# Fitting a minibinder to a Flavisolibacter DUF6916 protein

A glutamate on one strand of the target, a DUF6916 domain-containing protein from Flavisolibacter, formed the charged centre of a site otherwise rich in aromatic rings, prolines and valines. Facing it was an 86-residue helical minibinder.

Target sequence: MEVALQLLTASDFQSQVSKDFSIHFPNEVATAQLVKVVEMPPYANVERKPFSILLQTTQKDHYYQQAIYTIEQPALGSMQIFLVPVECNEAGMQYEAVFS

Starting binder: RTLREVLKILKDNPEVARSVKERIKRAIRFLPEYREELEEFVEALEELIDKGEDVEELFEEGRLKIELGANSPIARMAGLSALFNQ

Folding the sequences together gives this model.
Amino acid sequence: MEVALQLLTASDFQSQVSKDFSIHFPNEVATAQLVKVVEMPPYANVERKPFSILLQTTQKDHYYQQAIYTIEQPALGSMQIFLVPVECNEAGMQYEAVFS
Amino acid sequence: RTLREVLKILKDNPEVARSVKERIKRAIRFLPEYREELEEFVEALEELIDKGEDVEELFEEGRLKIELGANSPIARMAGLSALFNQ
Repeated sequence: MEVALQLLTASDFQSQVSKDFSIHFPNEVATAQLVKVVEMPPYANVERKPFSILLQTTQKDHYYQQAIYTIEQPALGSMQIFLVPVECNEAGMQYEAVFS
Repeated sequence: RTLREVLKILKDNPEVARSVKERIKRAIRFLPEYREELEEFVEALEELIDKGEDVEELFEEGRLKIELGANSPIARMAGLSALFNQ
């Protein structure tokens, strides 16, 4: 079941910190852990407070470019999320998505 | 909203602008096809929030030549899409 992204809040993701997400990349389905949810400063009269999520994979020798990918999580369902590669650490590549 | 209008909002909300700037700086090395545009945008934000430059001056001086809308990759990665849609 696909989820309307504008209905998701930071709290929805905060409940899934340290849980596994499945990311459907072009050549693999990768497991990523949700590392953190960051709420951003409020501005103007926005309906939903903006936030970001950081997803940790184990991809060490490669990464995928920014694009919309299907991401699945048992509690949240199936989502179409624009992911951006932002950091590579000892565990692997990290991707960020911004919900604004 | 236009890019000019979005930049005026960011100038009036420096905490948001700094968050946008830092997010871009973190991601920029993984986005080589957008590097020049991202560097231009970061420099514009620094001029607006750190040096007190006026948004109109940036455009008059040709220091910001990019075009952005709600679906632009820069707008989406920076979390600005909603501002463009209002």

That glutamate, Glu96, paired with Arg23 and Arg26 on the binder's second helix. All structures and effects described here were computed, and none was measured by experiment. Every change was made in the binder, and each candidate was built from and compared with the working design, the best one so far.

## The second helix and its neighbours

The F30L, A82V candidate was predicted to bind far worse. The binder's Phe30 had rested against the target's Tyr63, Pro85, Val86, Glu87 and Met93, while Ala82 only grazed target Ser100. No reliable complex emerged. Losing the broad ring was a plausible cause, though the valine could have contributed.

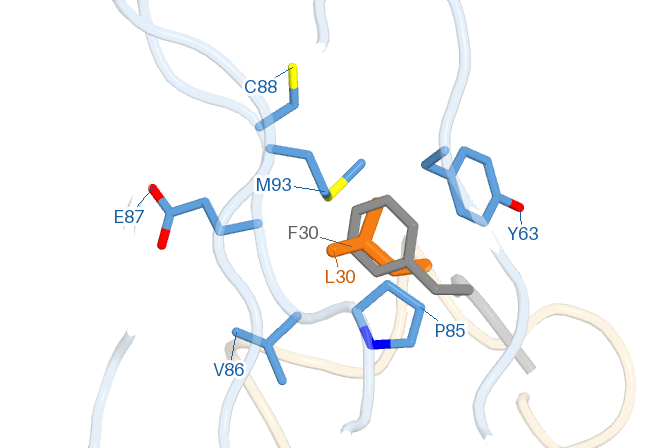
F30L beside target Tyr63, Pro85, Val86, Glu87, Cys88 and Met93, with the old side chain gray, the new one orange and target residues blue. Only one of the repeated predictions is pictured each time, with dashes for its possible hydrogen bonds; some don't hold up in repeat predictions, and the text doesn't count them.

With R23F and R76W, predicted affinity fell. Arg23 had formed a salt bridge with target Glu96 and leaned on Val98, and Arg76 had lain against target Ile68 and Phe82. Neither aromatic replacement could supply a positive charge, and the binder's placement became uncertain.

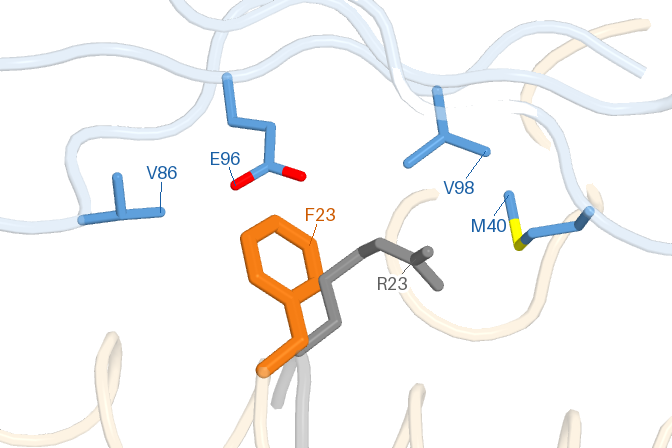
R23F with target Met40, Val86, Glu96 and Val98.

K8E, V16I and L31F together weakened modelled binding. Lys8 had no lasting contact, but Val16 had sat against target Pro41 and Tyr43, and Leu31 against target Gln66. Without a dependable pose, the charge reversal and the two larger side chains could not be told apart.

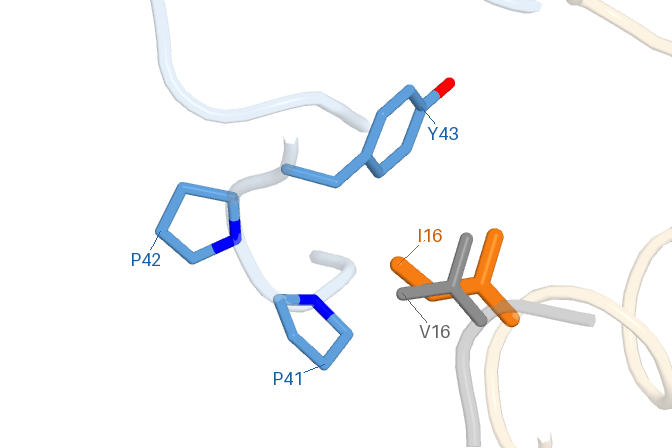
V16I with target Pro41, Pro42 and Tyr43.

## Around the target's Phe82 and Gln66

The E33D, R76A candidate was expected to bind about equally well and was not kept. The shorter Asp33 lost the hydrogen bond to target Gln66, while Ala76 still reached target Phe82 but not Ile68. The binder's Tyr34 picked up Gln66, and Phe30 and Leu31 gained packing. That may have offset other losses, including Arg26's salt bridge.

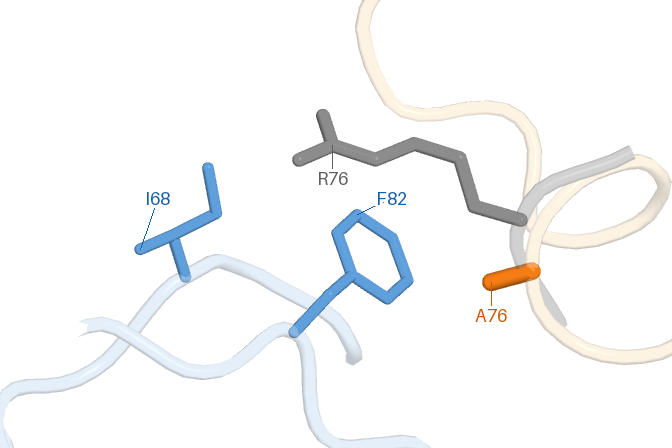
R76A with target Ile68 and Phe82.

After R35K and R76N, computed affinity dropped. Arg35 had no steady partner, and Asn76 shortened the side chain facing target Ile68 and Phe82. No trustworthy pose remained, which the contacts did not explain, since the even smaller alanine had been tolerated at 76.

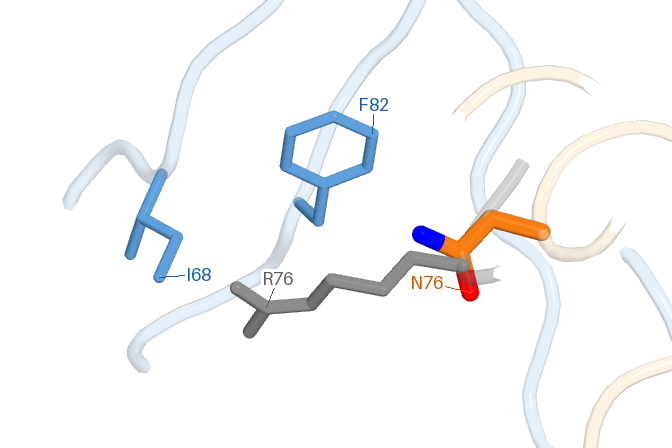
R76N with target Ile68 and Phe82.

P73Q, R76H and A78V made the binder a worse predicted partner. All lay in its fifth helix, where Pro73 had brushed target Phe82, Arg76 had pressed against it and Ala78 had made no regular contact. The model could not settle on a complex, and no single change could be blamed.

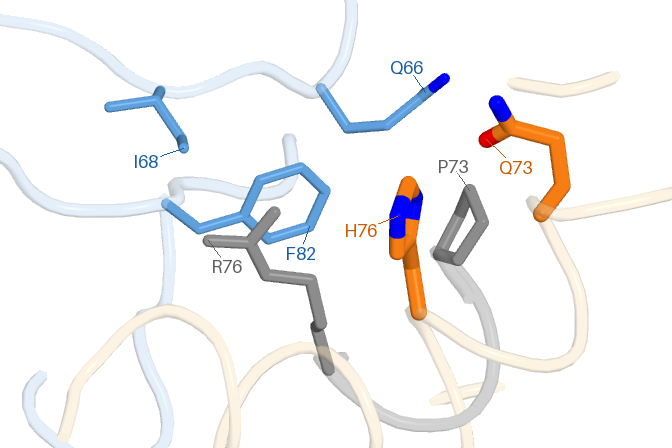
R76H and P73Q with target Gln66, Ile68 and Phe82.

## The Met40 loop and the edges of the site

The S19M, L31M candidate was predicted to bind far better and became the working design. Ser19 had hardly reached target Met40, whereas Met19 packed against both Met40 and Pro41. Met31 retained leucine's contact with target Gln66, and the binder's Ala82 settled onto Ser100. A long, flexible, nonpolar side chain filling space at 19 was the likeliest explanation, although it was never tested alone.

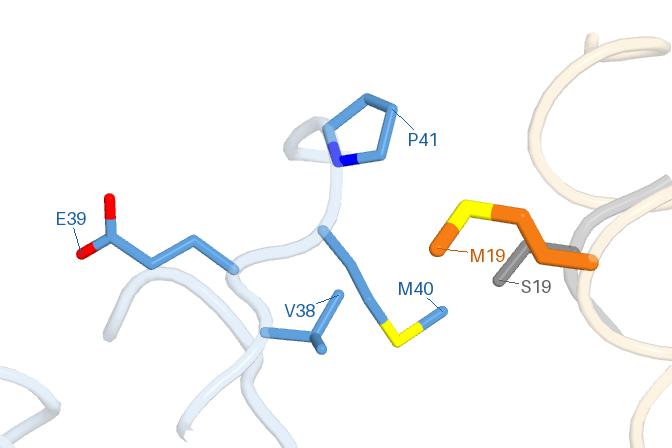
S19M with target Val38, Glu39, Met40 and Pro41.

Under I9T, E15A and P73E, predicted affinity held steady, so the working design stayed. Thr9 lost a faint touch on target Ala44, and Ala15 no longer reached target Pro41. Glu73 hydrogen-bonded to target Gln66 and packed against it and Phe82, so gains and losses may have cancelled.

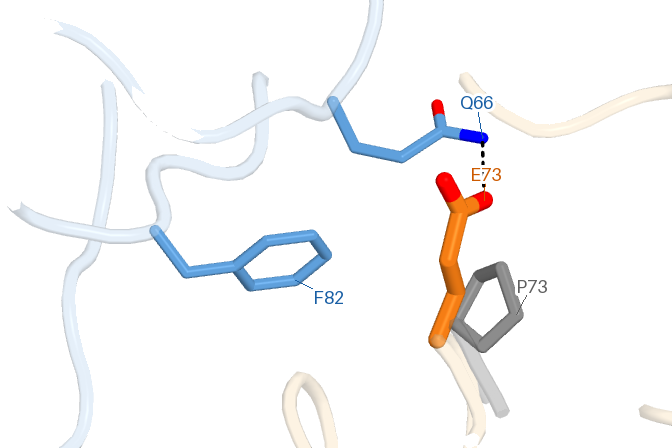
P73E with target Gln66 and Phe82.

T2S, L38A and R76N improved modelled binding, and all three were carried forward. Binder positions 2 and 38 had no steady target contact before or after, and Asn76 lay against target Phe82 as arginine had. New backbone hydrogen bonds linked Phe30 to target Tyr63 and Gln65, and Pro73 to Gln66. Meanwhile Glu33, Met77 and Ala82 let go of target Gln66, Val84 and Ser100, respectively.

The binder seemed to have reseated slightly. Because R76N had also appeared in a candidate that fared worse, the asparagine could not simply take the credit.

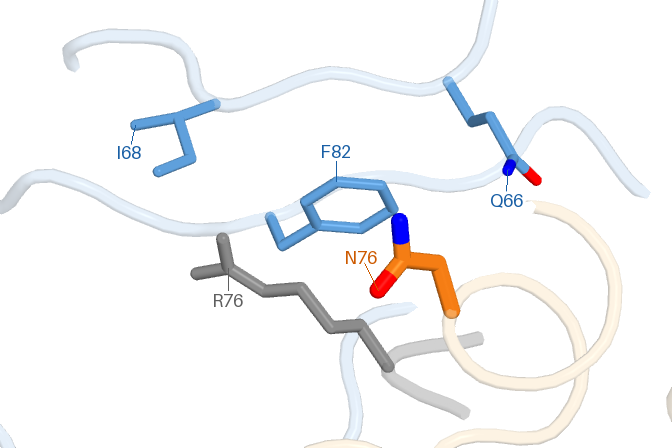
R76N with target Gln66, Ile68 and Phe82.

## Glu96 and the patch beside Tyr63

The R26Q, P73V candidate was predicted to bind far worse. Neutral glutamine could not maintain the salt bridge to target Glu96, and valine replaced the proline whose backbone bonded to target Gln66. No convincing pose was found. That bridge had been lost before at little cost, so charge alone was an incomplete explanation.

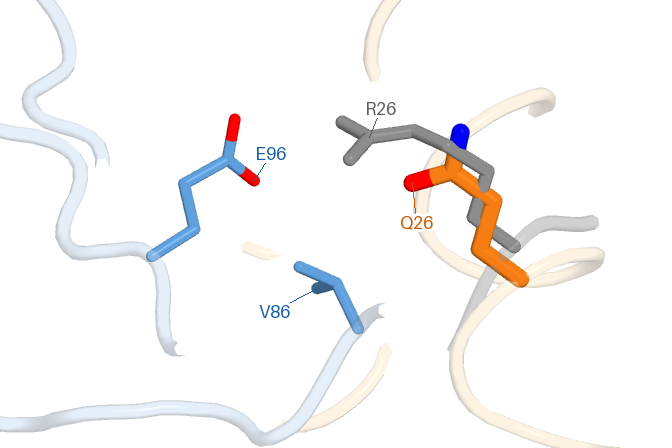
R26Q with target Val86 and Glu96.

With I9F and F30I, expected affinity declined. Phe9 contacted target Tyr43 in place of Ala44. Ile30 covered the same target residues as the ring had, but the backbone hydrogen bonds to Tyr63 and Gln65 disappeared. The binder's Arg26 also traded its salt bridge for packing on Val86, and Met31 gained Tyr63 and Pro85. The extra nonpolar contact apparently did not repay the polar losses.

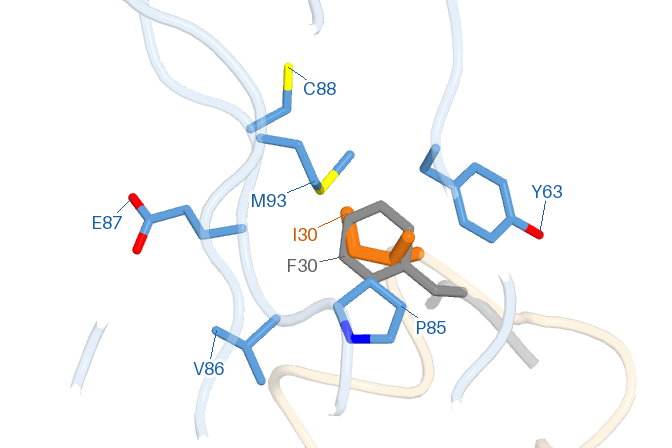
F30I with target Tyr63, Pro85, Val86, Glu87, Cys88 and Met93.

F30Y and A82D left predicted binding essentially unchanged and were not adopted. Tyr30 preserved the ring's packing and the backbone bond to target Tyr63, lost the one to Gln65, and added a hydrogen bond to the backbone of Cys88. Asp82 hydrogen-bonded to target Ser100. The patch evidently accommodated a hydroxyl-bearing ring.

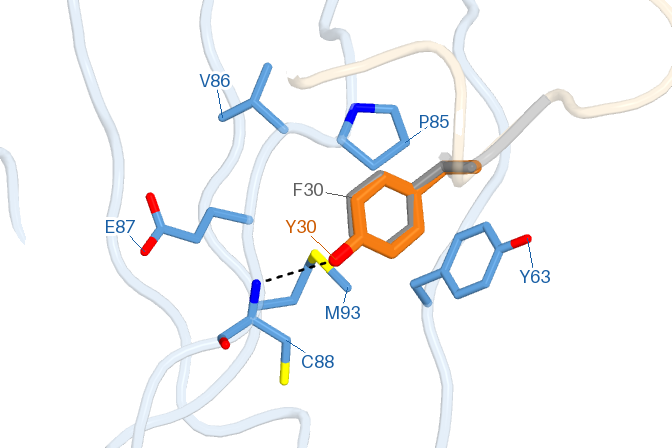
F30Y with target Tyr63, Pro85, Val86, Glu87, Cys88 and Met93.

The F30L, G79A candidate was computed to bind far worse, with no reliable placement. Leucine again removed the ring beside target Tyr63. Gly79 had only skimmed target Val98 and Ser100, but alanine may have strained that binder loop. Both F30L candidates had now fared badly, which cast suspicion on the leucine without isolating it.

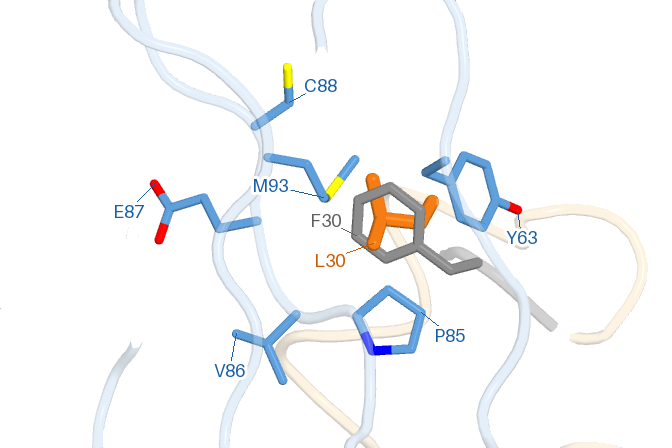
F30L with target Tyr63, Pro85, Val86, Glu87, Cys88 and Met93.

## The Gln66 loop and the length of the second helix

After M31F and N76H, modelled affinity stayed level, and the working design was retained. Phe31 touched target Gln65 as well as Gln66, while His76 took over the contact with target Phe82. Both residues had appeared in earlier, poorer candidates, so their companions or the surrounding design probably mattered there.

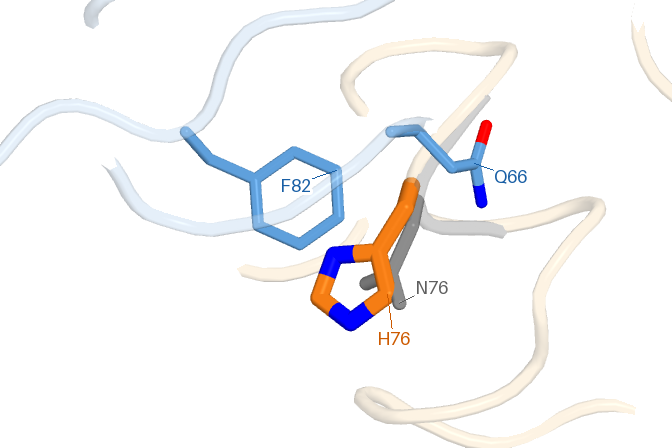
N76H with target Gln66 and Phe82.

V16R, F30I and P73Q made predicted binding far weaker. Arg16 put a long, charged side chain where valine had fitted against target Pro41 and Tyr43. The ring at 30 and the proline near target Gln66 went too, and no dependable complex formed. Ile30 had held a pose before, pointing toward the other changes or their combination.

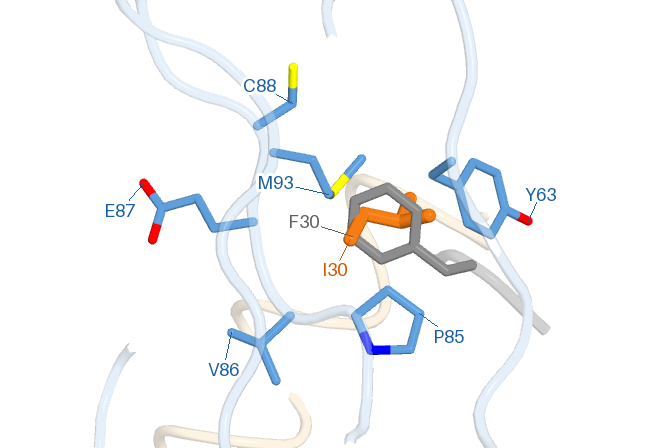
F30I with target Tyr63, Pro85, Val86, Glu87, Cys88 and Met93.

The F30D, L83Q candidate was expected to bind far worse, and its pose was uncertain. Aspartate brought a negative charge to a largely nonpolar patch next to target Glu87, while glutamine replaced the leucine resting on target Tyr43. Both plausibly sacrificed hydrophobic packing.

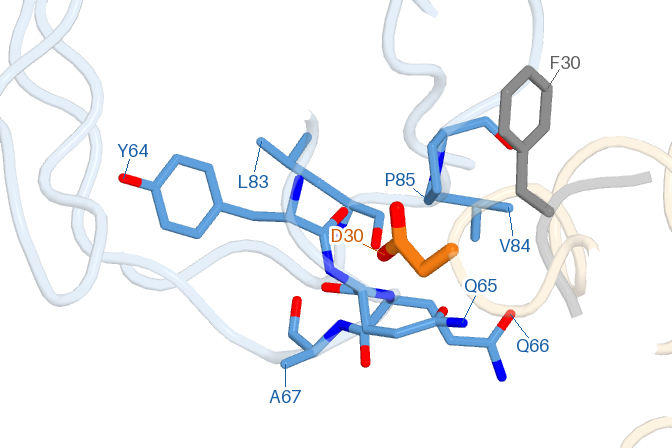
F30D, laid onto the earlier design's pose, with target Tyr64, Gln65, Gln66, Ala67, Leu83, Val84 and Pro85.

With M19L, R26D and F30P, predicted affinity fell sharply and no credible pose remained. Leucine shortened the reach toward target Met40, and aspartate faced target Glu96 with a like charge. Proline removed the ring and could have distorted the end of the second helix. Any of these might have contributed.

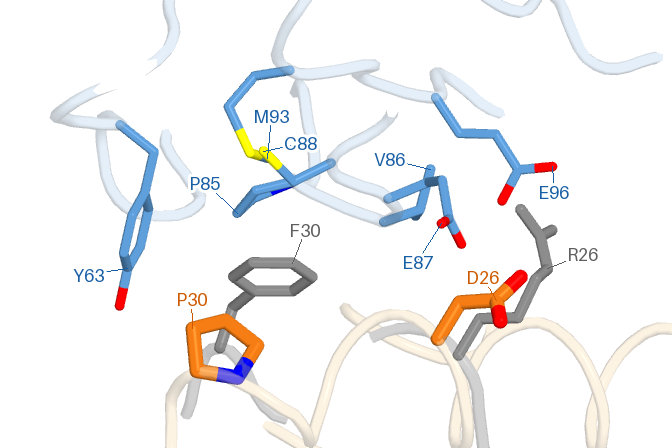
F30P and R26D, laid onto the earlier design's pose, with target Tyr63, Pro85, Val86, Glu87, Cys88, Met93 and Glu96.

## What this target wants from a binder

The best design carried T2S, S19M, L31M, L38A and R76N. It had a confidently modelled interface and was predicted to bind far better than the starting binder.

Final binder: RSLREVLKILKDNPEVARMVKERIKRAIRFMPEYREEAEEFVEALEELIDKGEDVEELFEEGRLKIELGANSPIANMAGLSALFNQ

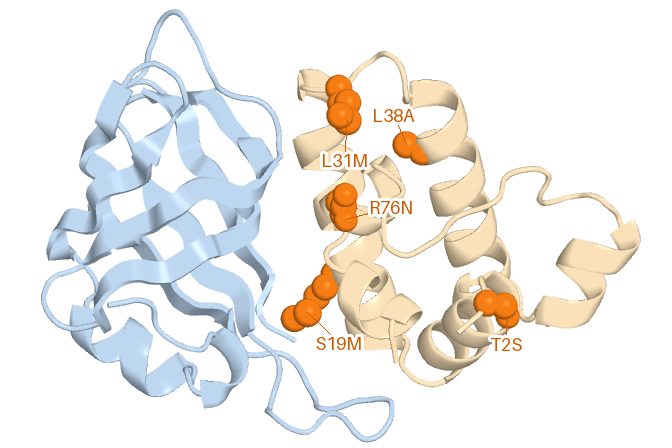
The whole final complex, with the target pale blue, the binder pale orange and the side chains that differ from the start as orange spheres.

The predictions favored a binder whose second helix carried most of the interface. They preferred an aromatic ring at 30, phenylalanine or tyrosine, against the target's Tyr63, Pro85, Val86, Glu87 and Met93, with backbone hydrogen bonding to the Tyr63 loop. They also favored arginines at 23 and 26 opposite target Glu96. Along the target's Met40 to Tyr43 loop, the preferred binder residues were nonpolar: methionine at 19, valine at 16 and leucine at 83.

The edges allowed more freedom. Methionine or phenylalanine served at 31 beside target Gln66, proline or glutamate at 73, and arginine, alanine, asparagine or histidine at 76 beside target Phe82, depending on context.

Since changes always came in groups, the cautions are inferences. The predictions argued against nonaromatic residues at 30, removing or reversing the positive charges facing Glu96, and placing charged or polar side chains at 16 and 83, where the binder met the target's Tyr43.